# Minibinder design against precorrin-2 dehydrogenase

An exposed strand edge flanked by helices poses a mixed chemical problem. The strand offers backbone groups that need hydrogen-bond partners in the proper register, while the helices present nonpolar side chains interspersed with charged ones. A binder has to cover both surfaces and compensate for the water it strips from their polar groups. Here the site belonged to precorrin-2 dehydrogenase, and the binder was a 68-residue minibinder.

Target sequence: MLIVDLHLKGNLVIVIGSGNEGMKKVNSLLTQDCKILVISNKSNSQIERYVKQGKIQFKKTKLNDASFLLKYKPYLVMATTSDRTLNRKIVEKARRMKSYAYASDDPEVSDFAHPSVINIADTVQVAVSTGGSSPAMARKIRLKVESFLKKNISSEDIYQIKLQKFARFEAKQVLSTQLDRKKFLYSVMNDKHVKELLKEEKYKMTQTRVKKMLKEWS

Starting binder sequence: VLLIDVYKDEDGTYYFYLETYGNLAAIKFMLELRRKLREWAKENNMDFEATFTSGPRSELRVIIKPKQ

Predicted complex (target, then binder):
């Protein structure tokens, strides 16, 4: 093995599941100087012994999705449950959060995105989840968070993000270096005329302004 | 695109994760939202922690938890 050399010392490793596969992973990890957290809906005598000895931490819970990972910053996550859909959700979310991830079964799953996703003008995507809440309470919390975010995401913010994408596309066709393109993009973001046009919701005119700025750029 | 992912734990703690790939306006917004989340935590008498990492993928992590 030359490219999969995991340096576990001092790092957090999460094992999801406490069946035969999960316990095999725990036992293997005990030879490493790492922090071990086991999350499962069921305990067993080995887990109880390891917890009493201070060798692992255990959280007894039933997981329905991977949202709990936002609470932790694991170096490695091992999904060993019998639920293939859950295992894949855990691996995908862990990898997105820059954690190494392992699943003991086939990672083939069709639809395992966030529990709910809000798209704001195809520019901002919001997902909200809760741990251990009833469905009714989870909805109430989602609505509260969504309301807060919508109050704090202005149309100006949305259009500025859109305009930066446009400006990058235009700059890439004319400016040869990444540094030059970055300097140009900063100038667009700070341009007073662009800011005024965005407040007036004149997006098309901001695109025209960006093209003028690019033509005059040198 | 700006991704915003929010988790509320059983103990009342909120975890916010925001990410974008190289969009300067999205990065500016993430930092502005961090400030507004700090104000929201203060209004609700909660503790606030945040970590921002810049790069090709910029990330903001915010933790807002009840006072002990």
């Amino acid at each position: 093995m030359l490219i999969v050399d995991l340096h576990l010392k001092g790092n957090l490793v999460i094992v999801i599941g406490s069946g035969n596969e999960g316990m095999k992973k725990v036992n293997s990890l005990l030879t490493q100087d790492c922090k071990i957290l086991v999350i499962s809906n069921k305990s067993n005598s080995q887990i109880e012994r390891y917890v009493k000895q201070g060798k692992i931490q255990f959280k007894k819970t039933k997981l329905n999705d991977a949202s709990f990972l936002l609470k932790y910053k694991p170096y490695l996550v091992m999904a060993t449950t019998s639920d293939r859909t859950l295992n894949r959700k855990i691996v995908e979310k862990a990898r997105r959060m820059k954690s190494y991830a392992y699943a003991s079964d086939d990672p083939e799953v069709s639809d395992f995105a966030h529990p709910s996703v809000i798209n704001i003008a195809d520019t901002v995507q919001v997902a909200v989840s809760t741990g251990g809440s009833s469905p009714a309470m989870a909805r109430k919390i989602r609505l509260k968070v969504e309301s807060f975010l919508k109050k704090n995401i202005s149309s100006e913010d949305i259009y500025q993000i859109k305009l930066q994408k446009f400006a990058r596309f235009e700059a890439k066709q004319v400016l040869s270096t990444q540094l030059d393109r970055k300097k140009f993009l900063y100038s667009v973001m700070n341009d007073k005329h662009v800011k005024e046009l965005l407040k007036e919701e004149k997006y098309k005119m901001t695109q025209t302004r960006v093209k003028k700025m690019l033509k005059e750029w040198s | 695109v700006l991704l915003i992912d929010v988790y509320k734990d059983e103990d009342g703690t909120y975890y916010f994760y925001l990410e974008t790939y190289g969009n300067l306006a999205a990065i500016k917004f993430m930092l502005e939202l961090r400030r507004k989340l700090r104000e929201w935590a203060k209004e609700n008498n909660m503790d606030f922690e945040a970590t921002f990492t810049s790069g090709p993928r910029s990330e903001l992590r915010v933790i807002i938890k009840p006072k002990q």

None of these binders was made or assayed, and all structures and outcomes were computed. In the starting model, the binder's first strand paired with the target strand running from Thr123 to Ser129, and its first helix lay against the target's helices. Each trial applied mutations chosen by a script to the parent, meaning the best design up to that point, and was compared with that parent.

## The strands and their neighbouring surfaces

Trial 1 mutated binder Arg61 to Trp, and the modelled interaction got weaker. From the fourth strand, the arginine had hydrogen-bonded to the backbone of target Met97. A rigid indole may have been unable to reach in the same way, but the mutant could not be placed reliably, so its contacts were unknown. The starting design remained the parent.

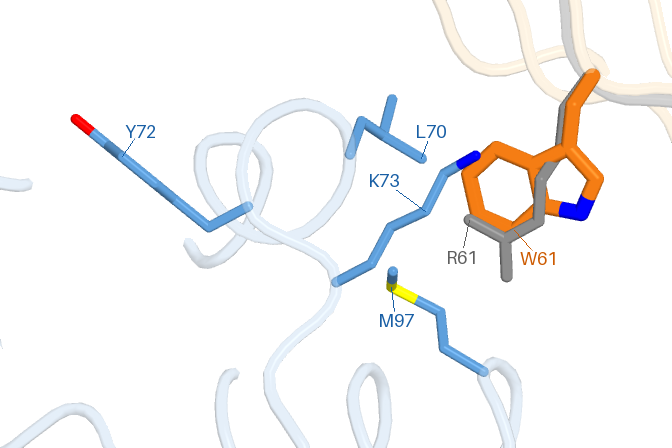
Binder Arg61 to Trp near target Leu70, Lys73 and Met97, with the old side chain in gray, the new one in orange and target residues in blue. These views use one predicted model apiece and draw its polar contacts as dashes; the text goes by what most predictions agree on, which may be fewer bonds.

Trial 2 changed binder Tyr7 to Ser and Glu59 to Asp, leaving computed binding about the same. On the first strand, Tyr7 had lain against target Ser67, Leu70 and Ser129 through Gly131, whereas serine reached only Ser67. On the fourth strand, Glu59 had grazed target Arg96 and Lys98, and the shorter aspartate found no lasting partner. Binder Val6 also lost contact with target Val128. The lost packing apparently contributed little overall, and neither mutation was kept.

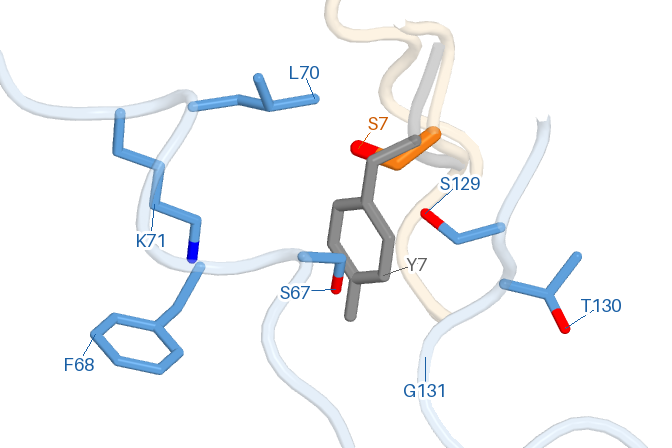
Binder Tyr7 to Ser, with target Ser67, Leu70, Ser129, Thr130 and Gly131.

Trial 3 combined binder Glu32 to Phe with Glu59 to Phe, and the variant underperformed in silico. Glu32, on the first helix, had made no consistent target contact, and Glu59 only marginal ones. No dependable complex emerged for the variant, which was dropped. Aromatic rings may have suited these polar surroundings poorly, though the contacts did not explain the loss.

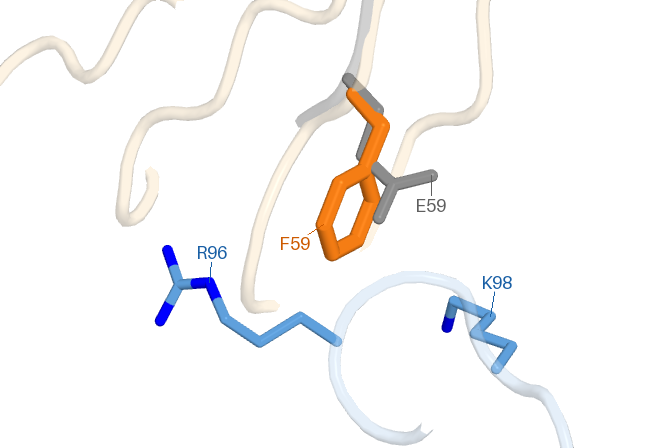
Binder Glu59 to Phe beside target Arg96 and Lys98.

## The helix approach and the paired strand

With binder Asn23 to Leu, trial 4 gave a design less likely to bind, by the model. Asn23 sat in the loop just before the first helix, touching target Ile161 and hydrogen-bonding to its backbone. Leucine is similar in size but has no side-chain amide, so losing that bond was a plausible cause. The mutant's position on the target was uncertain, and it was set aside.

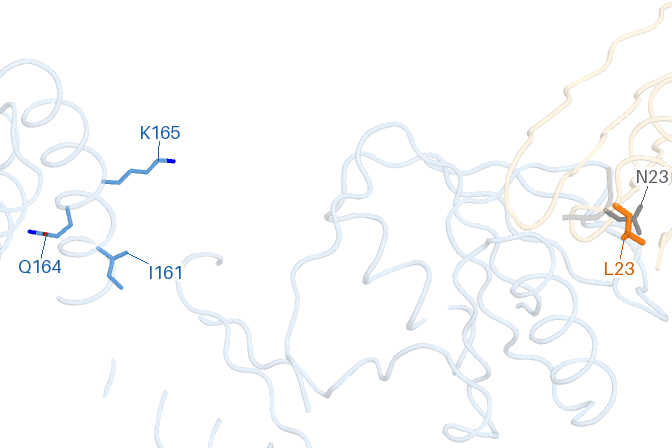
Binder Asn23 to Leu, with target Ile161, Gln164 and Lys165.

In trial 5, binder Leu3 to Gln made no appreciable difference to predicted binding. This first-strand residue still rested on target Gln125 and added a hydrogen bond to its backbone. Elsewhere, binder Asp9 lost its packing against target Lys71, and binder Arg57 its hydrogen bond to target Arg96. Gains and losses may have cancelled, and the parent stayed unchanged.

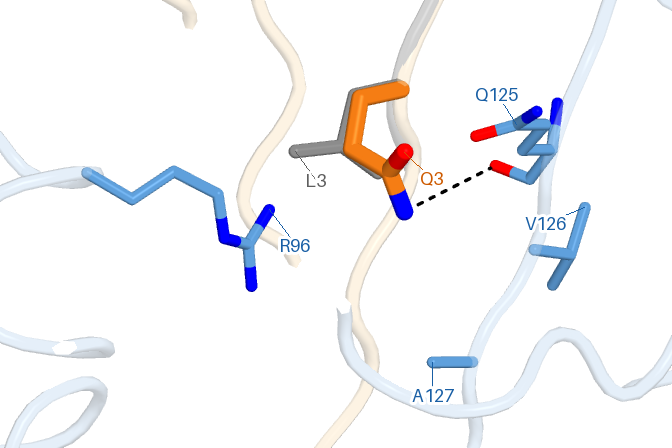
Binder Leu3 to Gln, with target Arg96, Gln125, Val126 and Ala127.

## The helical face and an outlying loop

Trial 6 introduced binder Ala26 to Phe and Arg57 to Trp, and computed binding went down. Ala26, early in the helix, had sat against target Ile161. The loop residue Arg57 had contacted target Arg96 and bonded to its backbone, although close to the like charge of target Lys98. Crowding by the phenyl ring or removal of the arginine could have been responsible, but no trustworthy arrangement was obtained to distinguish them. Both mutations were discarded.

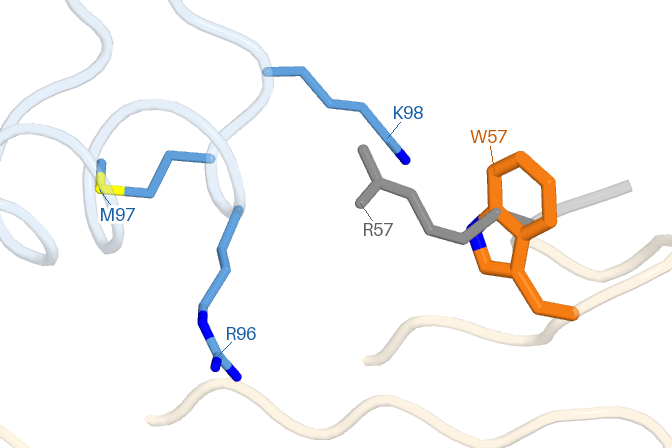
Binder Arg57 to Trp alongside target Arg96, Met97 and Lys98.

Trial 7 mutated binder Phe29 to Leu, and the modelled interaction got much stronger. From the helix, phenylalanine had touched target Asn152, Ile153 and Asp157, and leucine kept Ile153 and Asp157. New contacts appeared elsewhere: binder Leu33 met target Ile153, binder Lys36 met target Phe148, and binder Tyr17 hydrogen-bonded to the backbone of target Arg96. The smaller side chain probably let the helix settle more snugly, showing how a residue can touch less and still improve the overall fit. This variant became the parent.

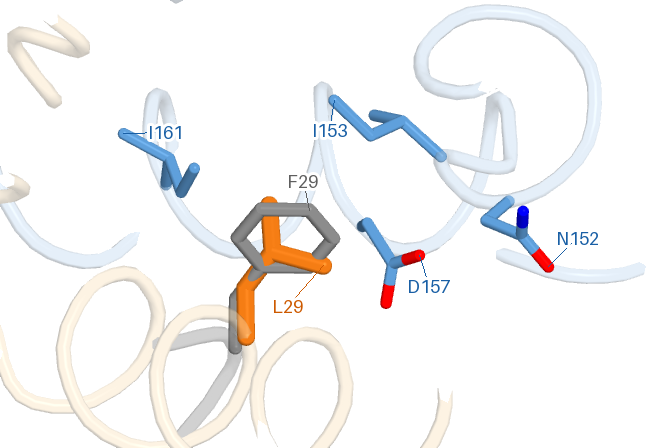
Binder Phe29 to Leu among target Asn152, Ile153, Asp157 and Ile161.

## The sheet and the helix rim

Trial 8 changed binder Val1 to Met and Tyr14 to Trp, and the design outperformed its parent in silico. At the amino terminus, methionine retained valine's contact with target Gln125 and also reached Thr123. On the second strand, Tyr14 had only brushed target Ile141, Lys144 and Val145, while tryptophan packed against them. The larger ring plausibly covered this mostly nonpolar patch better, although neither mutation was tried alone. Both were carried forward, despite the loss of a hydrogen bond between binder Val6 and target Ser129.

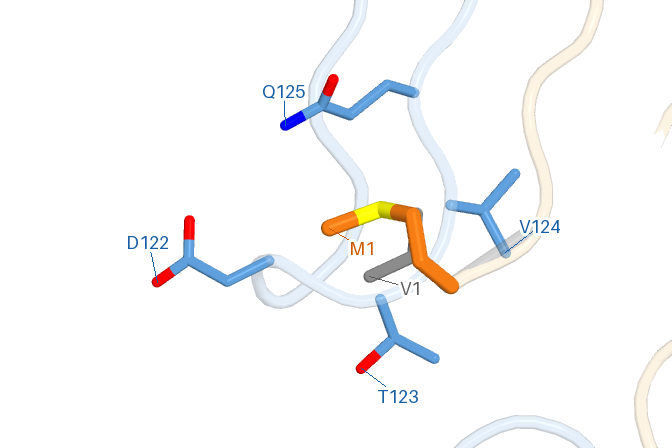
Binder Val1 to Met, with target Asp122, Thr123, Val124 and Gln125.

Trial 9 introduced binder Asp5 to Asn and Glu32 to Lys, and computed binding went up. On the first strand, Asp5 had touched target Leu70 and formed a salt bridge with Lys93, whereas asparagine only skimmed target Val4 and Ala127. Binder Tyr7 and Asp9 also shed some packing. On the helix, Lys32 replaced an unengaged glutamate, forming a salt bridge with target Asp157 and a hydrogen bond to the backbone of target Asn152. Charge complementarity was a likely contributor, but its effect was not isolated. The double mutant became the parent.

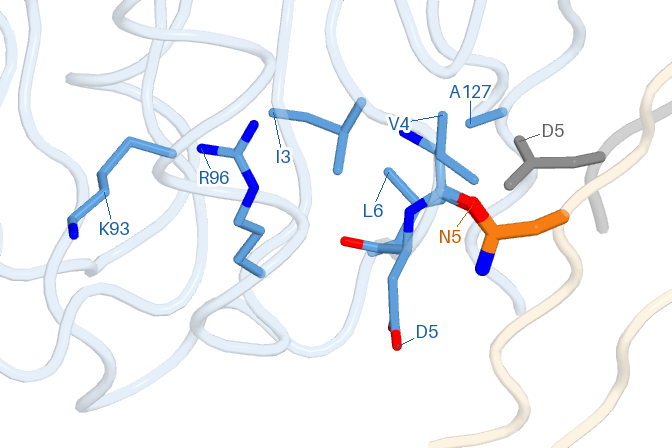
Binder Asp5 to Asn, with target Val4, Lys93, Arg96 and Ala127.

Trial 10 applied binder Leu3 to Gln to this parent, and the modelled interaction held about level. Leucine had packed against target Gln125, but glutamine now made only glancing contact, without the hydrogen bond seen in trial 5. This suggested that little depended on the side chain here, and leucine was retained.

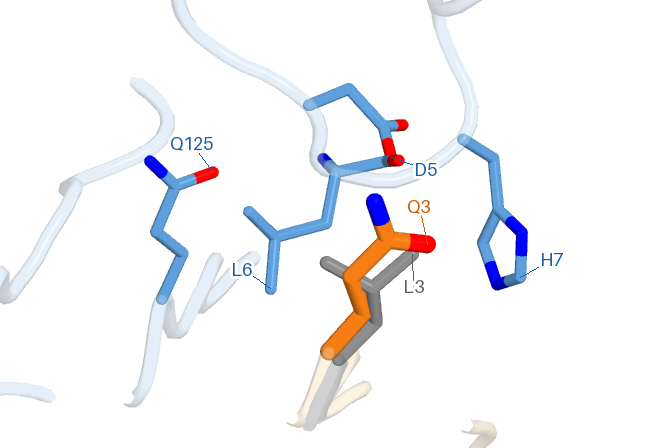
Binder Leu3 to Gln near target Asp5, Leu6, His7 and Gln125.

After binder Asn5 to Leu and Trp40 to Val in trial 11, the design was about as likely to bind, by the model. Leu5 remained peripheral, just reaching target Ala127. Far along the helix, Trp40 had covered target Lys144 and Phe148, and valine kept only Phe148. Binder Leu33 gained contact with that same ring, perhaps compensating. Neither mutation was adopted.

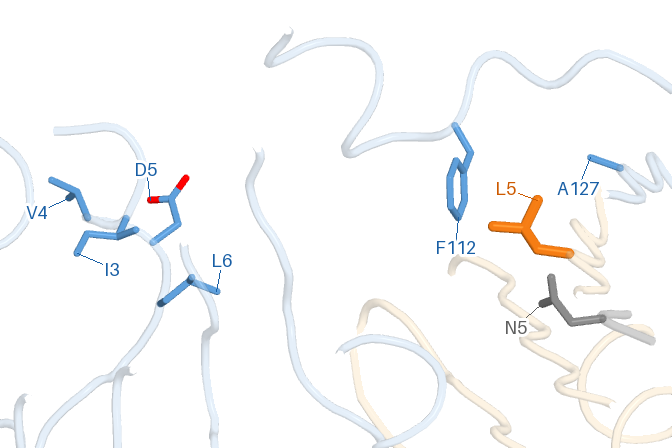
Binder Asn5 to Leu, with target Val4, Phe112 and Ala127.

Trial 12 combined binder Lys32 to Gln with Leu37 to Tyr, and the modelled interaction weakened. Glutamine lost the salt bridge to target Asp157, which it now scarcely reached, and the bond to target Asn152. Further along the helix, Tyr37 lay against target Phe148 as leucine had. Binder Ala25 gained target Gln164, while binder Trp40 lost target Lys144. The result was consistent with a useful positive charge at binder position 32, though tyrosine's bulk or hydroxyl could also have been costly. The parent was kept.

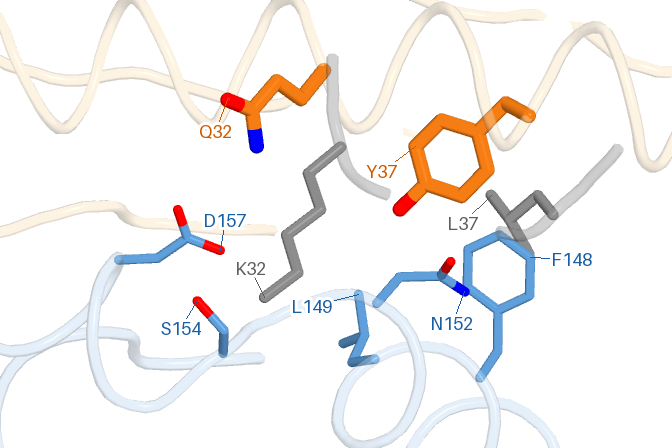
Binder Lys32 to Gln and Leu37 to Tyr, with target Phe148, Leu149, Asn152 and Asp157.

## Along the first strand and first helix

Trial 13 changed binder Leu3 to Tyr and Ala25 to Glu, and the variant roughly matched its parent in silico. Tyrosine preserved the contact with target Gln125. Near the start of the helix, Glu25 kept alanine's contacts with target Gln160 and Ile161 and extended to Gln164 and Met189, while binder Leu29 gained target Ile161. The cost of partly burying a carboxylate may have offset the added packing. These mutations were not carried forward.

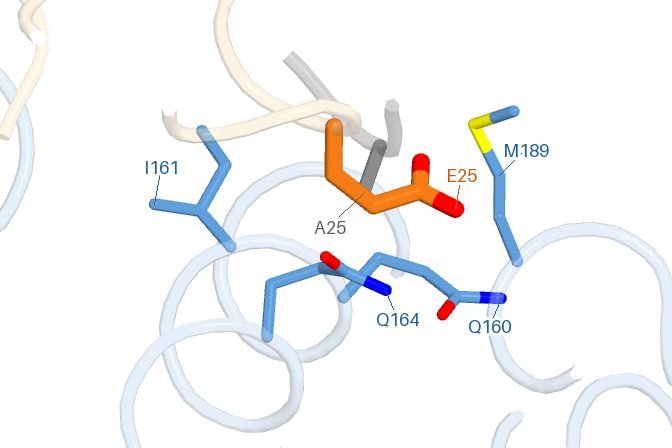
Binder Ala25 to Glu among target Gln160, Ile161, Gln164 and Met189.

In trial 14, binder Val6 to Ile left computed binding essentially unchanged. Isoleucine maintained the backbone hydrogen bonds with target Ala127 and Ser129 and the packing against Val128 and Val145, and it added target Val126. Both side chains are beta-branched and suit strands, so valine probably already met the needs of this position. It stayed in the parent.

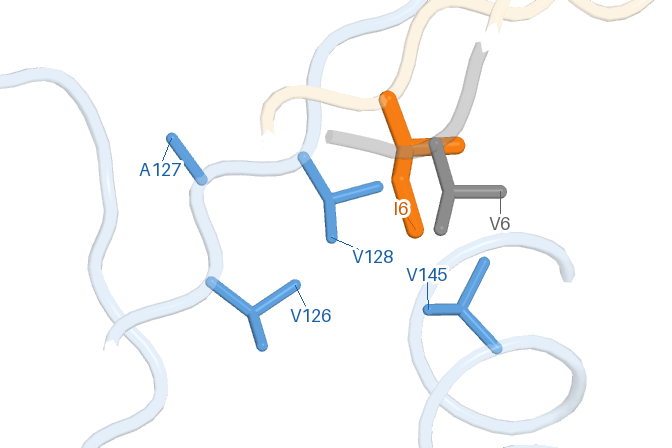
Binder Val6 to Ile, with target Val126, Ala127, Val128 and Val145.

Trial 15 mutated binder Lys36 to Val, and the modelled interaction was about as strong as before. Either residue contacted target Phe148 and Asn152 from the helix, suggesting that lysine served mainly through its hydrocarbon portion. The binder shifted on the target: its Glu10 gained target Gly132, its Ala25 replaced its Leu24 against target Met189, and its Trp40 lost target Lys144. The mutation was not kept.

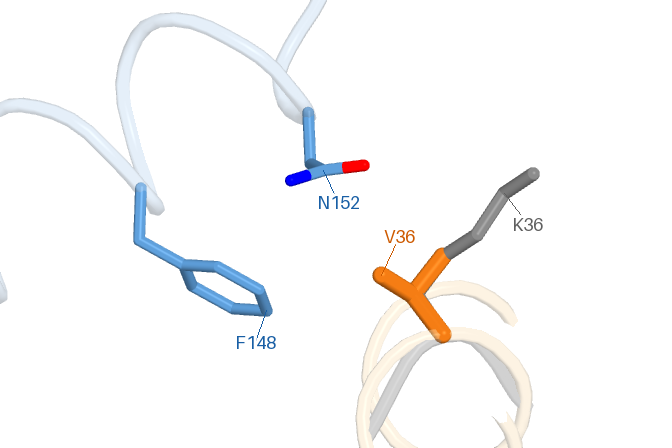
Binder Lys36 to Val near target Phe148 and Asn152, with the old binder superimposed on the new pose.

## The whole interface

The best design overall came from trial 9 and was predicted to bind far better than the starting binder. It carried Val1 to Met, Asp5 to Asn, Tyr14 to Trp, Phe29 to Leu and Glu32 to Lys, and its interface was modelled with confidence.

Final binder sequence: MLLINVYKDEDGTWYFYLETYGNLAAIKLMLKLRRKLREWAKENNMDFEATFTSGPRSELRVIIKPKQ

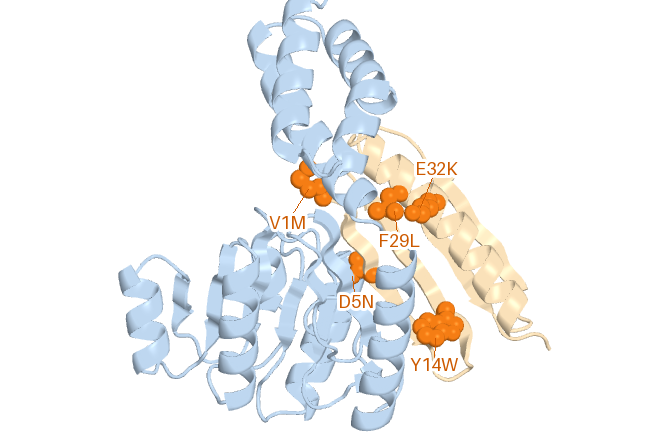
The final complex, with the target in pale blue, the binder in pale orange and side chains that differ from the start as orange spheres.

The predictions favored a binder strand whose positions 2, 4, 6 and 8 paired through their backbones with the target from Thr123 to Gly131. Aliphatic side chains at binder positions 2, 4 and 6 covered the target's valines, and binder Trp14, introduced together with Met1, extended the packing over target Ile141, Lys144 and Val145.

On the binder helix, the clearest preference was for leucine over phenylalanine at position 29. The favored design also placed Lys32 opposite target Asp157, Asn23 within hydrogen-bonding reach of target Ile161, and Leu24 against target Leu185, Tyr186 and Met189. Nonpolar binder residues at 33, 37 and 40 covered the patch around target Phe148, Leu149 and Ile153. Binder positions 3, 5, 7, 25, 36 and 40 tolerated substitution, some only tested in pairs.

The predictions argued against replacing binder Asn23 with leucine and, from paired mutations only, against bulk at position 26 or an uncharged residue at 32. Variants placing aromatic rings at binder positions 57, 59 or 61 also fared worse in the starting background, although these positions lay outside the final interface.